# Reshaping a nanobody interface against ThiS

The starting design was a nanobody (VHH) directed at the thiamine biosynthesis protein ThiS from Chloroflexota.

Target sequence: MSVIFVLRKKEYEMEFYDTLTVKKALKELDLLPESYLVVRNGELIVEQEYLKDGDVIKLVPVVSGGSG

Starting binder: DVQLVESGGGLVQAGGSLRLSCAASGFTSDFAFEYWGRQAPGKGREWVSGISVLGGSIAYASSVKGRFTISRDNAKNTLYLQMNNLKPEDTALYYCVKLGSEDSFGSDDSEDTAYWGQGTQVTVSS

Predicted starting complex, target first:
């Protein structure tokens, strides 16, 4: 079974297992947790949140601000 | 014409508090998510706290959980960040971001509909 991550219009499928957290998933994708907001079903979720079989997770990259 | 203006930054001693505001003007669109990001000198950008506008969910980065509180005034379309027990490592340029509605995966990237302000500097002395 799997979890799907959506980033920049692309889908990334990951094998689900019962201890899979947002943090572990981002690490497996080689993504820094501080650089992405994580959205599930319109809700923001945090890196400690456990994922479930069949979850579809949108990753929103943190944009640069203020320096221009 | 869409503008976001952050305010409330400044110099504060460690352990102190600041309240940041992000006022929005020119908006006629629905926004789904809003967040505070920060960037310290010599470090990459990171999110700090976010809020789902319609769903009411709130998230905090682990480095600020328990110290910062995000809130929103829907009538004024204004985002706030109450920062307590500030530490020198919180020193950064803080900026707010508003994201348009994103209701399907694999469609347009929500990054393309993001608006952000110039930021407000927070400096925490030891």
């Amino acid at each position: 079974m799997s979890v799907i991550f959506v980033l920049r219009k692309k889908e990334y499928e990951m094998e689900f297992y019962d201890t899979l957290t947002v943090k572990k998933a981002l690490k497996e994708l080689d993504l820094l947790p501080e650089s992405y907001l994580v959205v599930r079903n319109g809700e923001l979720i945090v890196e400690q949140e456990y994922l479930k079989d069949g979850d579809v997770i949108k990753l929103v990259p943190v944009v640069s601000g203020g320096s221009g | 014409d869409v503008q976001l203006v952050e305010s409330g930054g400044g110099l504060v001693q460690a352990g102190g508090s600041l309240r940041l505001s992000c006022a929005a003007s020119g908006f006629t669109s629905d926004f789904a998510f809003e967040y505070w990001g920060r960037q310290a000198p010599g470090k990459g950008r990171e999110w700090v706290s976010g809020i789902s506008v319609l769903g009411g969910s709130i998230a905090y980065a682990s480095s600020v959980k328990g110290r910062f509180t995000i809130s929103r005034d829907n009538a004024k379309n204004t985002l706030y960040l109450q920062m307590n027990n500030l530490k020198p490592e919180d020193t950064a340029l803080y900026y707010c971001v508003k994201l348009g509605s994103e209701d399907s995966f694999g469609s347009d990237d929500s990054e393309d509909t993001a608006y952000w302000g110039q930021g407000t500097q927070v400096t925490v002395s030891s």

All structures and binding effects described here were predicted by computation, not measured. Residues are numbered sequentially along each chain, without an antibody numbering scheme.

The binder sat against the target using both its framework and its complementarity-determining regions (CDRs). In CDR1, Phe33 rested on target Val39, Gly42 and Leu44, while Tyr35 joined framework Trp47 against target Leu37 and Val62. CDR2 lay beside target Leu44, and CDR3 reached target Lys9 and Lys58. Each candidate was made from the working design, the best one so far.

## Candidate 1

According to the prediction, Ser57→Tyr, Phe105→Val and Gly106→Trp made the binder worse at holding the target. In CDR2, Ser57 had hydrogen-bonded to the backbone of target Leu44; in CDR3, Phe105 had leaned on target Lys58. Large rings at the formerly small positions 57 and 106 may have been hard to accommodate, but no reliable pose emerged to show this.

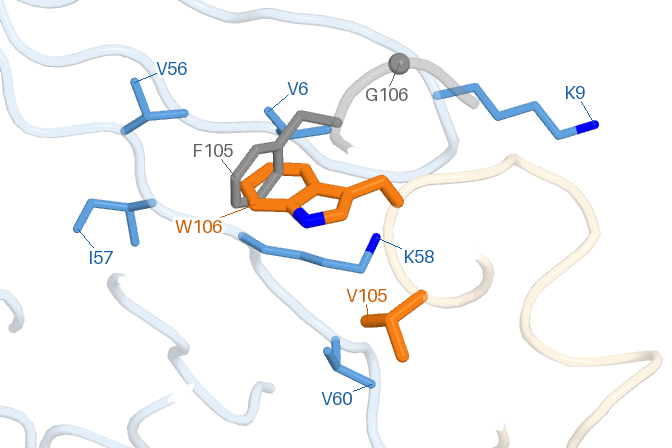
Phe105→Val and Gly106→Trp are overlaid on the earlier pose, with old side chains gray, new ones orange, and target residues, including Lys9 and Lys58, blue. Dashes in these pictures mark polar contacts in a single prediction; some don't hold up in repeat predictions, and the text doesn't count them.

## Candidate 2

With Phe33→Leu, Phe105→Glu and Asp112→Tyr, predicted binding was enhanced, and this became the working design. Binder Leu33 kept target Leu44 but exchanged Val39 and Gly42 for Leu37 and Val60, aliphatic partners that plausibly suited its branched side chain. In CDR3, Tyr112 took over the packing against target Lys58 that position 105 gave up. Framework Arg45 lost contact with target Val62 and Val63. No substitution could be credited alone.

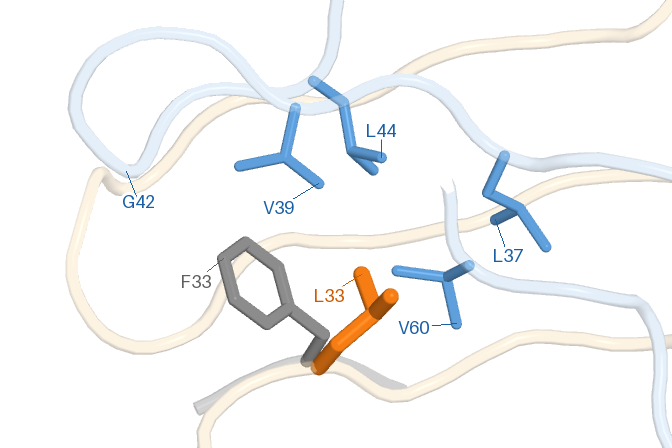
Phe33→Leu is shown among target Leu37, Val39, Leu44 and Val60.

## Candidate 3

Modelled binding strength for the Tyr35→Glu, Gly50→Ser and Asp109→Tyr variant was far lower than for the working design. Binder Tyr35 had covered target Leu37 and Val62 and hydrogen-bonded to the target's Val63 backbone. The variant could not be placed confidently, but burying a carboxylate against such hydrophobic residues would probably be costly.

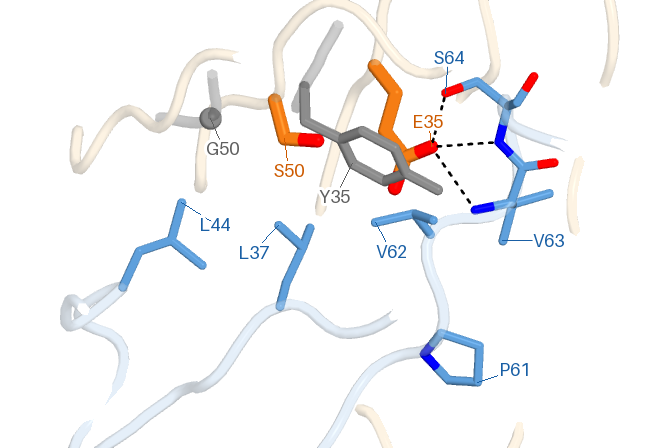
Tyr35→Glu and Gly50→Ser appear beside target Leu37, Leu44 and Val62.

## Candidate 4

Computed against the working design, Tyr35→Phe, Ile51→Leu and Glu111→Arg were negative for binding. Binder Phe35 still met target Leu37 and Val62 but, lacking a hydroxyl, lost the hydrogen bond to Val63. Binder Leu51, like its predecessor, only grazed target Leu44. In CDR3, Arg111 gave up glutamate's contact with target Lys9, perhaps through charge repulsion. Binder Arg45 and Val97 also parted from target Ser64 and Val63, respectively.

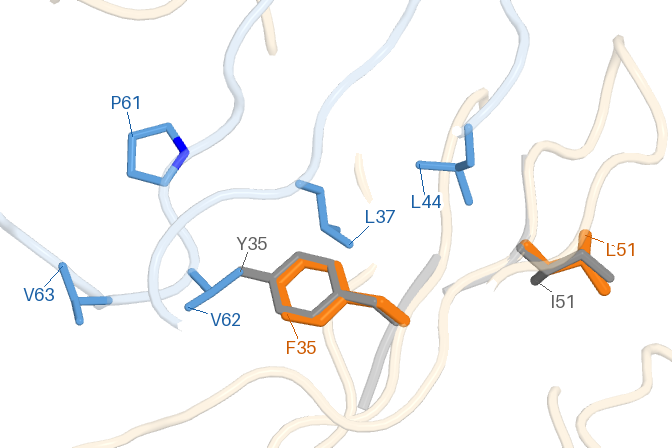
Tyr35→Phe and Ile51→Leu are drawn with target Leu37, Leu44, Val62 and Val63.

## Candidate 5

The prediction was that Tyr35→His, Val97→Ile and Glu105→Thr left the binder far worse at holding the target, with no dependable pose. Binder Tyr35 and Val97 had both touched target Val63, whereas Glu105 had no steady partner. A smaller, more polar ring beside an enlarged residue 97 may have spoiled that shared fit.

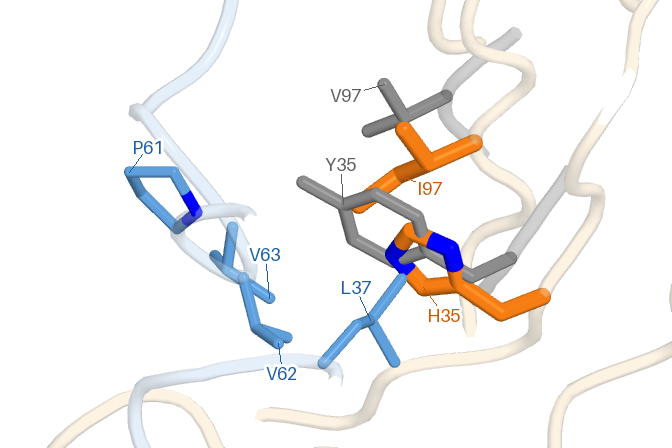
Tyr35→His and Val97→Ile are shown near target Leu37, Val62 and Val63.

## Candidate 6

In the CDR3 mutant carrying Leu99→Phe, Ser107→Gly and Ser110→Ala, expected binding was greatly diminished. Binder Leu99 had only brushed target Val60, as Ser110 had target Lys9, and Ser107 had made no lasting contact. These sparse contacts did not explain the loss, and the variant's placement was uncertain.

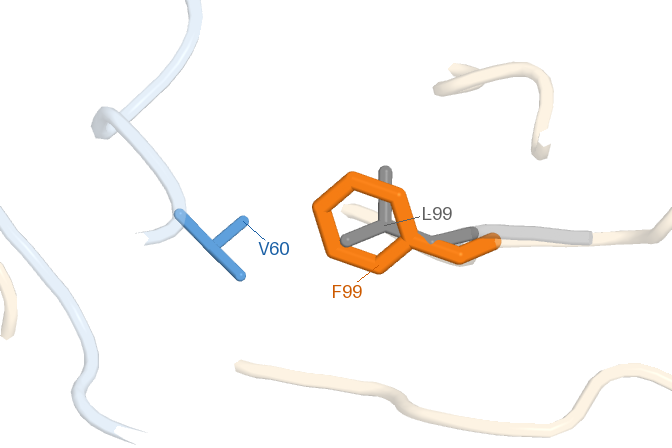
Leu99→Phe is superimposed on the earlier pose beside target Val60.

## Candidate 7

Predicted binding strength with Ser52→Ile, Glu102→Leu and Asp109→Leu was higher than for the working design, and all three were carried forward. In CDR2, Ser52 had hydrogen-bonded to the backbone of target Gly42 and touched Leu44; Ile52 gave up that bond and spanned target Val39 and Leu44.

In CDR3, previously unengaged positions found partners: Leu102 hydrogen-bonded through its backbone to target Lys58, and Leu109 met target Val63, although Tyr112 left target Lys58. Covering more hydrophobic surface was a likely source of the joint gain.

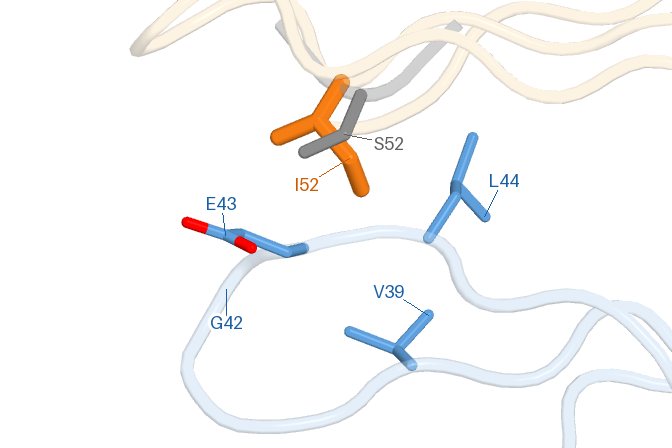
Ser52→Ile is shown with target Val39, Gly42 and Leu44.

## Candidate 8

For Tyr35→Ala, Leu102→Glu and Tyr112→Leu, the computed outcome was negative for binding relative to the working design. Binder Ala35 scarcely reached target Leu37, probably leaving the ring's space unfilled. Binder positions 102 and 112 lost target Lys58 and Pro61, respectively. The pose shifted, with binder Leu33 moving from target Leu44 to Leu37 and binder Leu109 gaining target Val39.

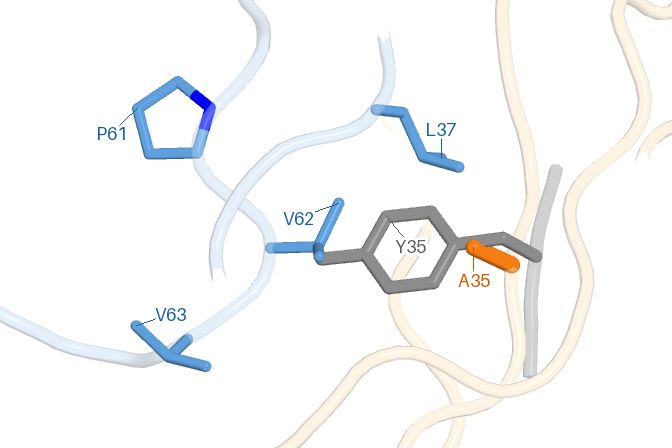
Tyr35→Ala appears opposite target Leu37, Val62 and Val63.

## Candidate 9

According to the model, Gly50→Lys, Ile52→Leu and Leu109→Ile greatly weakened the binder's hold, and no trustworthy pose was found. Binder Gly50 had lain just within reach of target Leu44, so a long, charged lysine may have crowded that hydrophobic patch. The other substitutions changed the branching of side chains that had met target Val39, Leu44 and Val63, and could also have contributed.

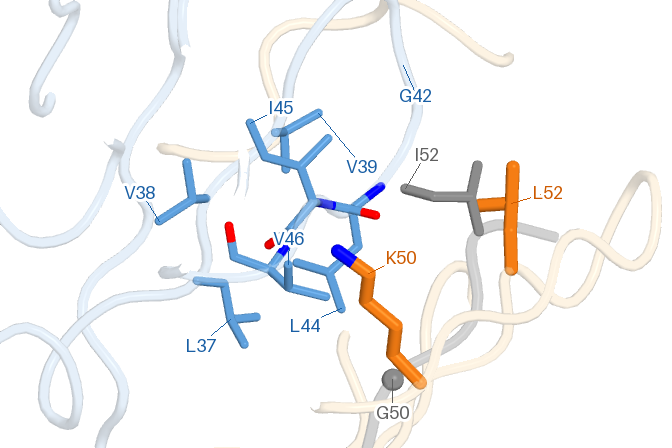
Ile52→Leu and Gly50→Lys are drawn near target Leu37, Val39 and Leu44.

## Candidate 10

With Leu33→Phe, Ile52→Asn and Glu105→Gly, predicted binding was sharply diminished. Binder Leu33 and Ile52 had shared target Leu44, while Glu105 had merely skimmed target Lys9. Enlarging one member of the hydrophobic pair and making the other polar may have disrupted their packing, although the new pose remained unresolved.

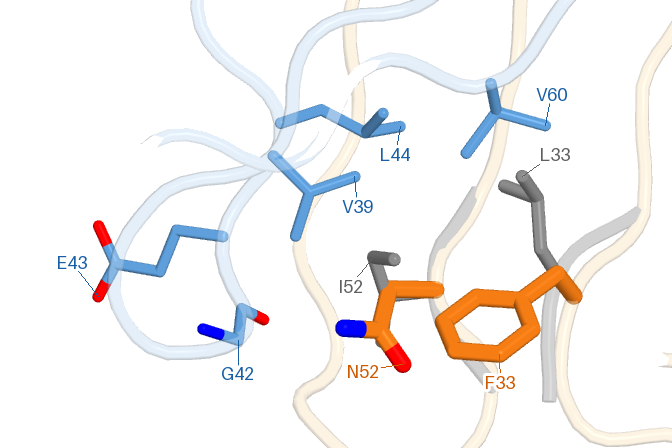
Leu33→Phe and Ile52→Asn are overlaid on the earlier pose near target Val39, Leu44 and Val60.

## Candidate 11

Modelled binding strength for the Leu33→Tyr and Leu102→Trp variant fell far below that of the working design. Binder Leu33 had fitted against target Leu44 and Val60, where tyrosine may have been too bulky. Binder Leu102 had bonded to target Lys58 through its backbone, an interaction needing no large side chain. Without a credible pose, the cause stayed uncertain.

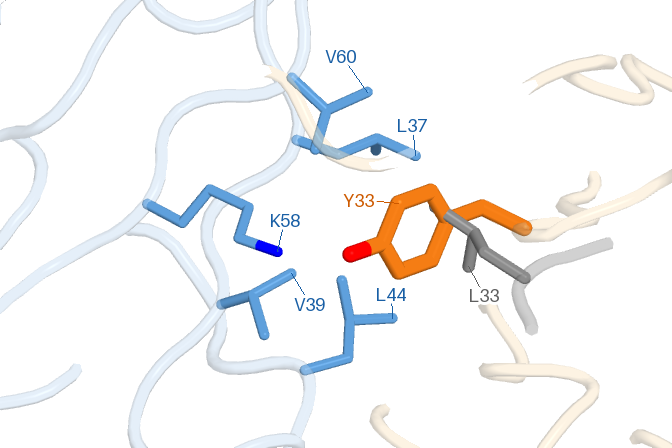
Leu33→Tyr is shown among target Leu37, Leu44 and Val60.

## Candidate 12

Computed against the working design, Ile52→Asn and Glu111→Asp were strongly negative for binding. Binder Asn52 hydrogen-bonded to the backbone of target Gly42, as serine once had, but surrendered the packing on Val39 and Leu44. Binder Asp111 formed a salt bridge with target Lys9, and binder Leu109 and Trp116 gained target Lys58 and Ser67, respectively. These additions apparently could not replace hydrophobic cover at position 52, although neither substitution was tested alone.

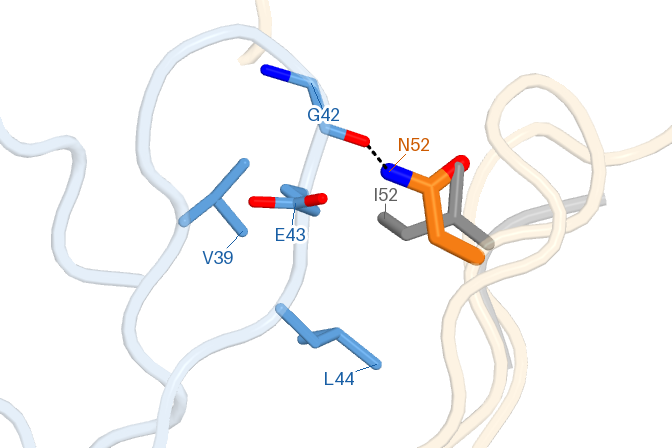
Ile52→Asn appears beside target Val39, Gly42 and Leu44.

## Candidate 13

By the prediction, Tyr35→Ala, Ile52→Val and Tyr112→Phe made the binder worse at holding the target. Each trimmed a binder side chain: Ala35 only grazed target Leu37, Val52 kept target Leu44 but lost Val39, and Phe112 lost target Pro61. The pose moved, and framework Trp116 picked up target Val62, seemingly too little to offset the reduced packing.

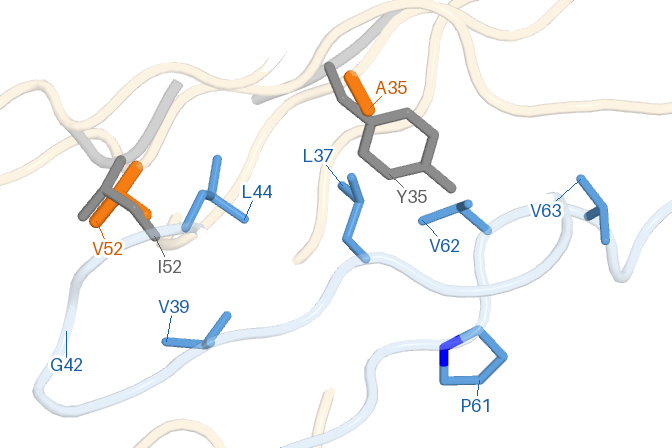
Ile52→Val and Tyr35→Ala are drawn with target Leu37, Val39, Leu44 and Val62.

## Candidate 14

In the mutant combining Leu33→Phe, Glu105→Ser and Leu109→Phe, expected binding was greatly diminished, and no pose was convincing. Binder Leu33 had rested on target Leu44 and Val60, and binder Leu109 on target Val63. Flat, rigid rings may have matched these branched surfaces less well than leucines did.

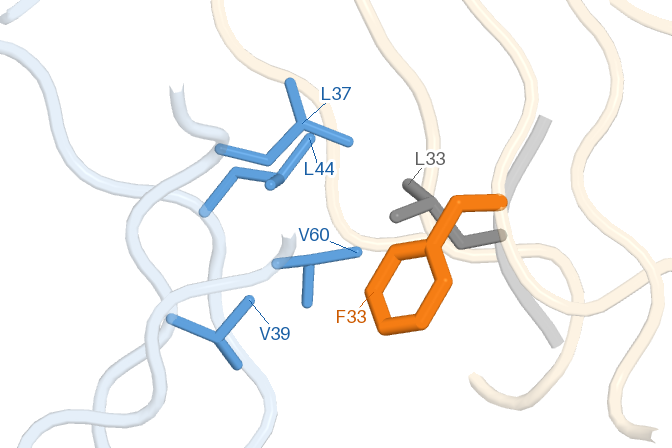
Leu33→Phe is shown facing target Leu37, Val39, Leu44 and Val60.

## Candidate 15

Predicted binding strength with Leu33→Phe, Ser57→Thr and Asp103→Pro was far lower than for the working design. Binder Thr57 added a branch where serine had met target Glu43 and Leu44, and proline may have constrained CDR3 near target Lys58. Once again, a variant restoring Phe33 lacked a reliable pose. This suggested a preference for leucine, though other substitutions always accompanied it and the starting design had accommodated the ring.

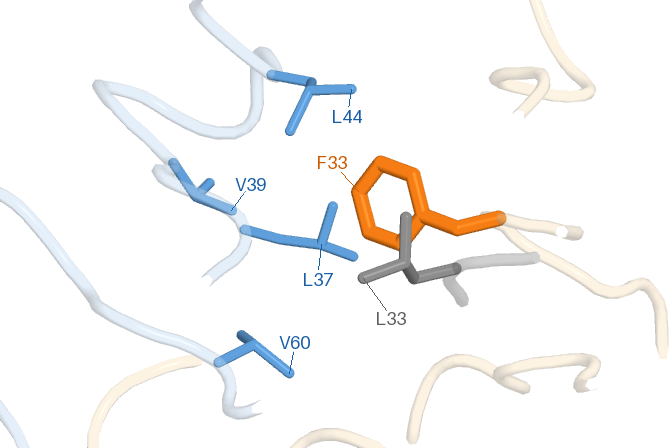
Leu33→Phe appears with target Leu37, Val39, Leu44 and Val60.

## Candidate 16

For Leu99→Ile and Gly100→Glu, the computed outcome was positive for binding, and both entered the working design. Their own contacts did not explain this: binder Ile99 still only brushed target Val60, and Glu100 had no steady partner. Further along CDR3, however, Asp108 gained a salt bridge with target Lys58, and Leu109 reached target Val39. A β-branched residue and the removal of a flexible glycine may have favored a different loop shape.

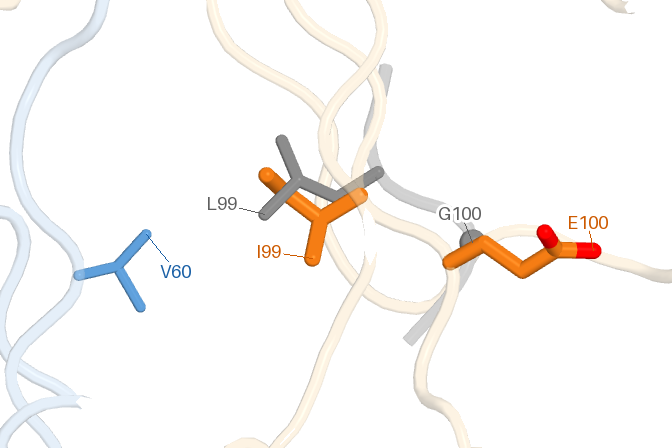
Leu99→Ile and Gly100→Glu are shown with target Val60.

## Candidate 17

According to the prediction, Tyr35→Ile, Ile52→Tyr and Tyr112→Glu made the binder far worse at holding the target. Binder Ile35 retained target Leu37 and Val62, while Tyr52 kept target Leu44 but traded Val39 for Gly42. Binder Glu112 lost tyrosine's hydrogen bond to target Arg8 and its packing on Val60. The pose shifted, and binder Asp108, Leu109 and Glu111 lost contacts with target Lys58, Val39 and Lys9, respectively, suggesting that much of CDR3 had been displaced.

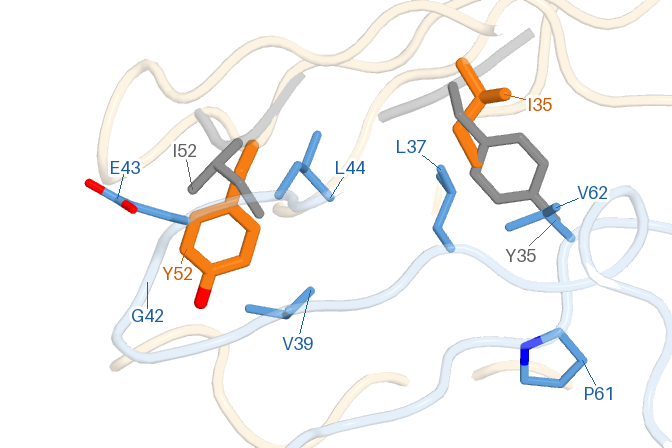
Tyr35→Ile and Ile52→Tyr are drawn near target Leu37, Val39, Gly42, Leu44 and Val62.

## The final design and what the target favors

Candidate 16 was the best overall, with predicted binding far better than at the start and a moderately confident interface. It carried Phe33→Leu, Ser52→Ile, Leu99→Ile, Gly100→Glu, Glu102→Leu, Phe105→Glu, Asp109→Leu and Asp112→Tyr.

Final binder: DVQLVESGGGLVQAGGSLRLSCAASGFTSDFALEYWGRQAPGKGREWVSGIIVLGGSIAYASSVKGRFTISRDNAKNTLYLQMNNLKPEDTALYYCVKIESLDSEGSDLSEYTAYWGQGTQVTVSS

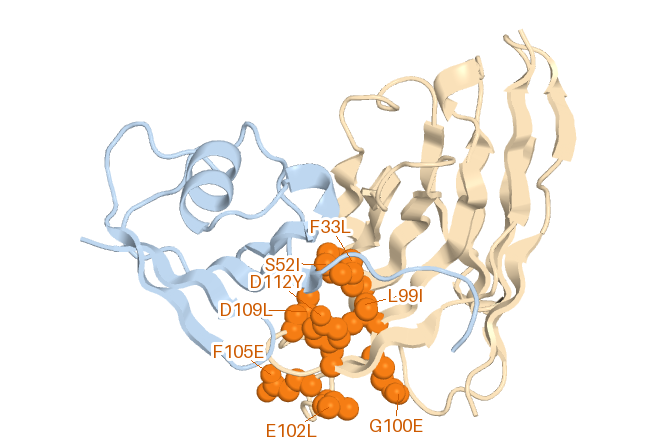
The final complex shows the target in pale blue and the binder in pale orange, with side chains that differ from the start as orange spheres.

Because substitutions came in groups, preferences at single positions remain inferences. The predictions favored aliphatic binder residues, Leu33, Ile52 and Leu109, over the hydrophobic patch formed by target Val39, Leu44 and Val60. Beside them, aromatic Tyr35 and Trp47 covered target Leu37 and Val62, while binder Trp47 and the small, polar Ser57 hydrogen-bonded to the target backbone. Near the target's basic residues, the favored CDR3 offered acidic Asp108 and Glu111 to target Lys58 and Lys9, and Tyr112 to target Arg8.

The predictions disfavored binders that replaced Tyr35 or Tyr112, put a ring at position 33, exchanged Ile52 for a polar, smaller or differently shaped residue, or enlarged Gly50 or Ser57. Overall, they favored a close hydrophobic fit supported by polar contacts, and did not reward trading that fit for another hydrogen bond.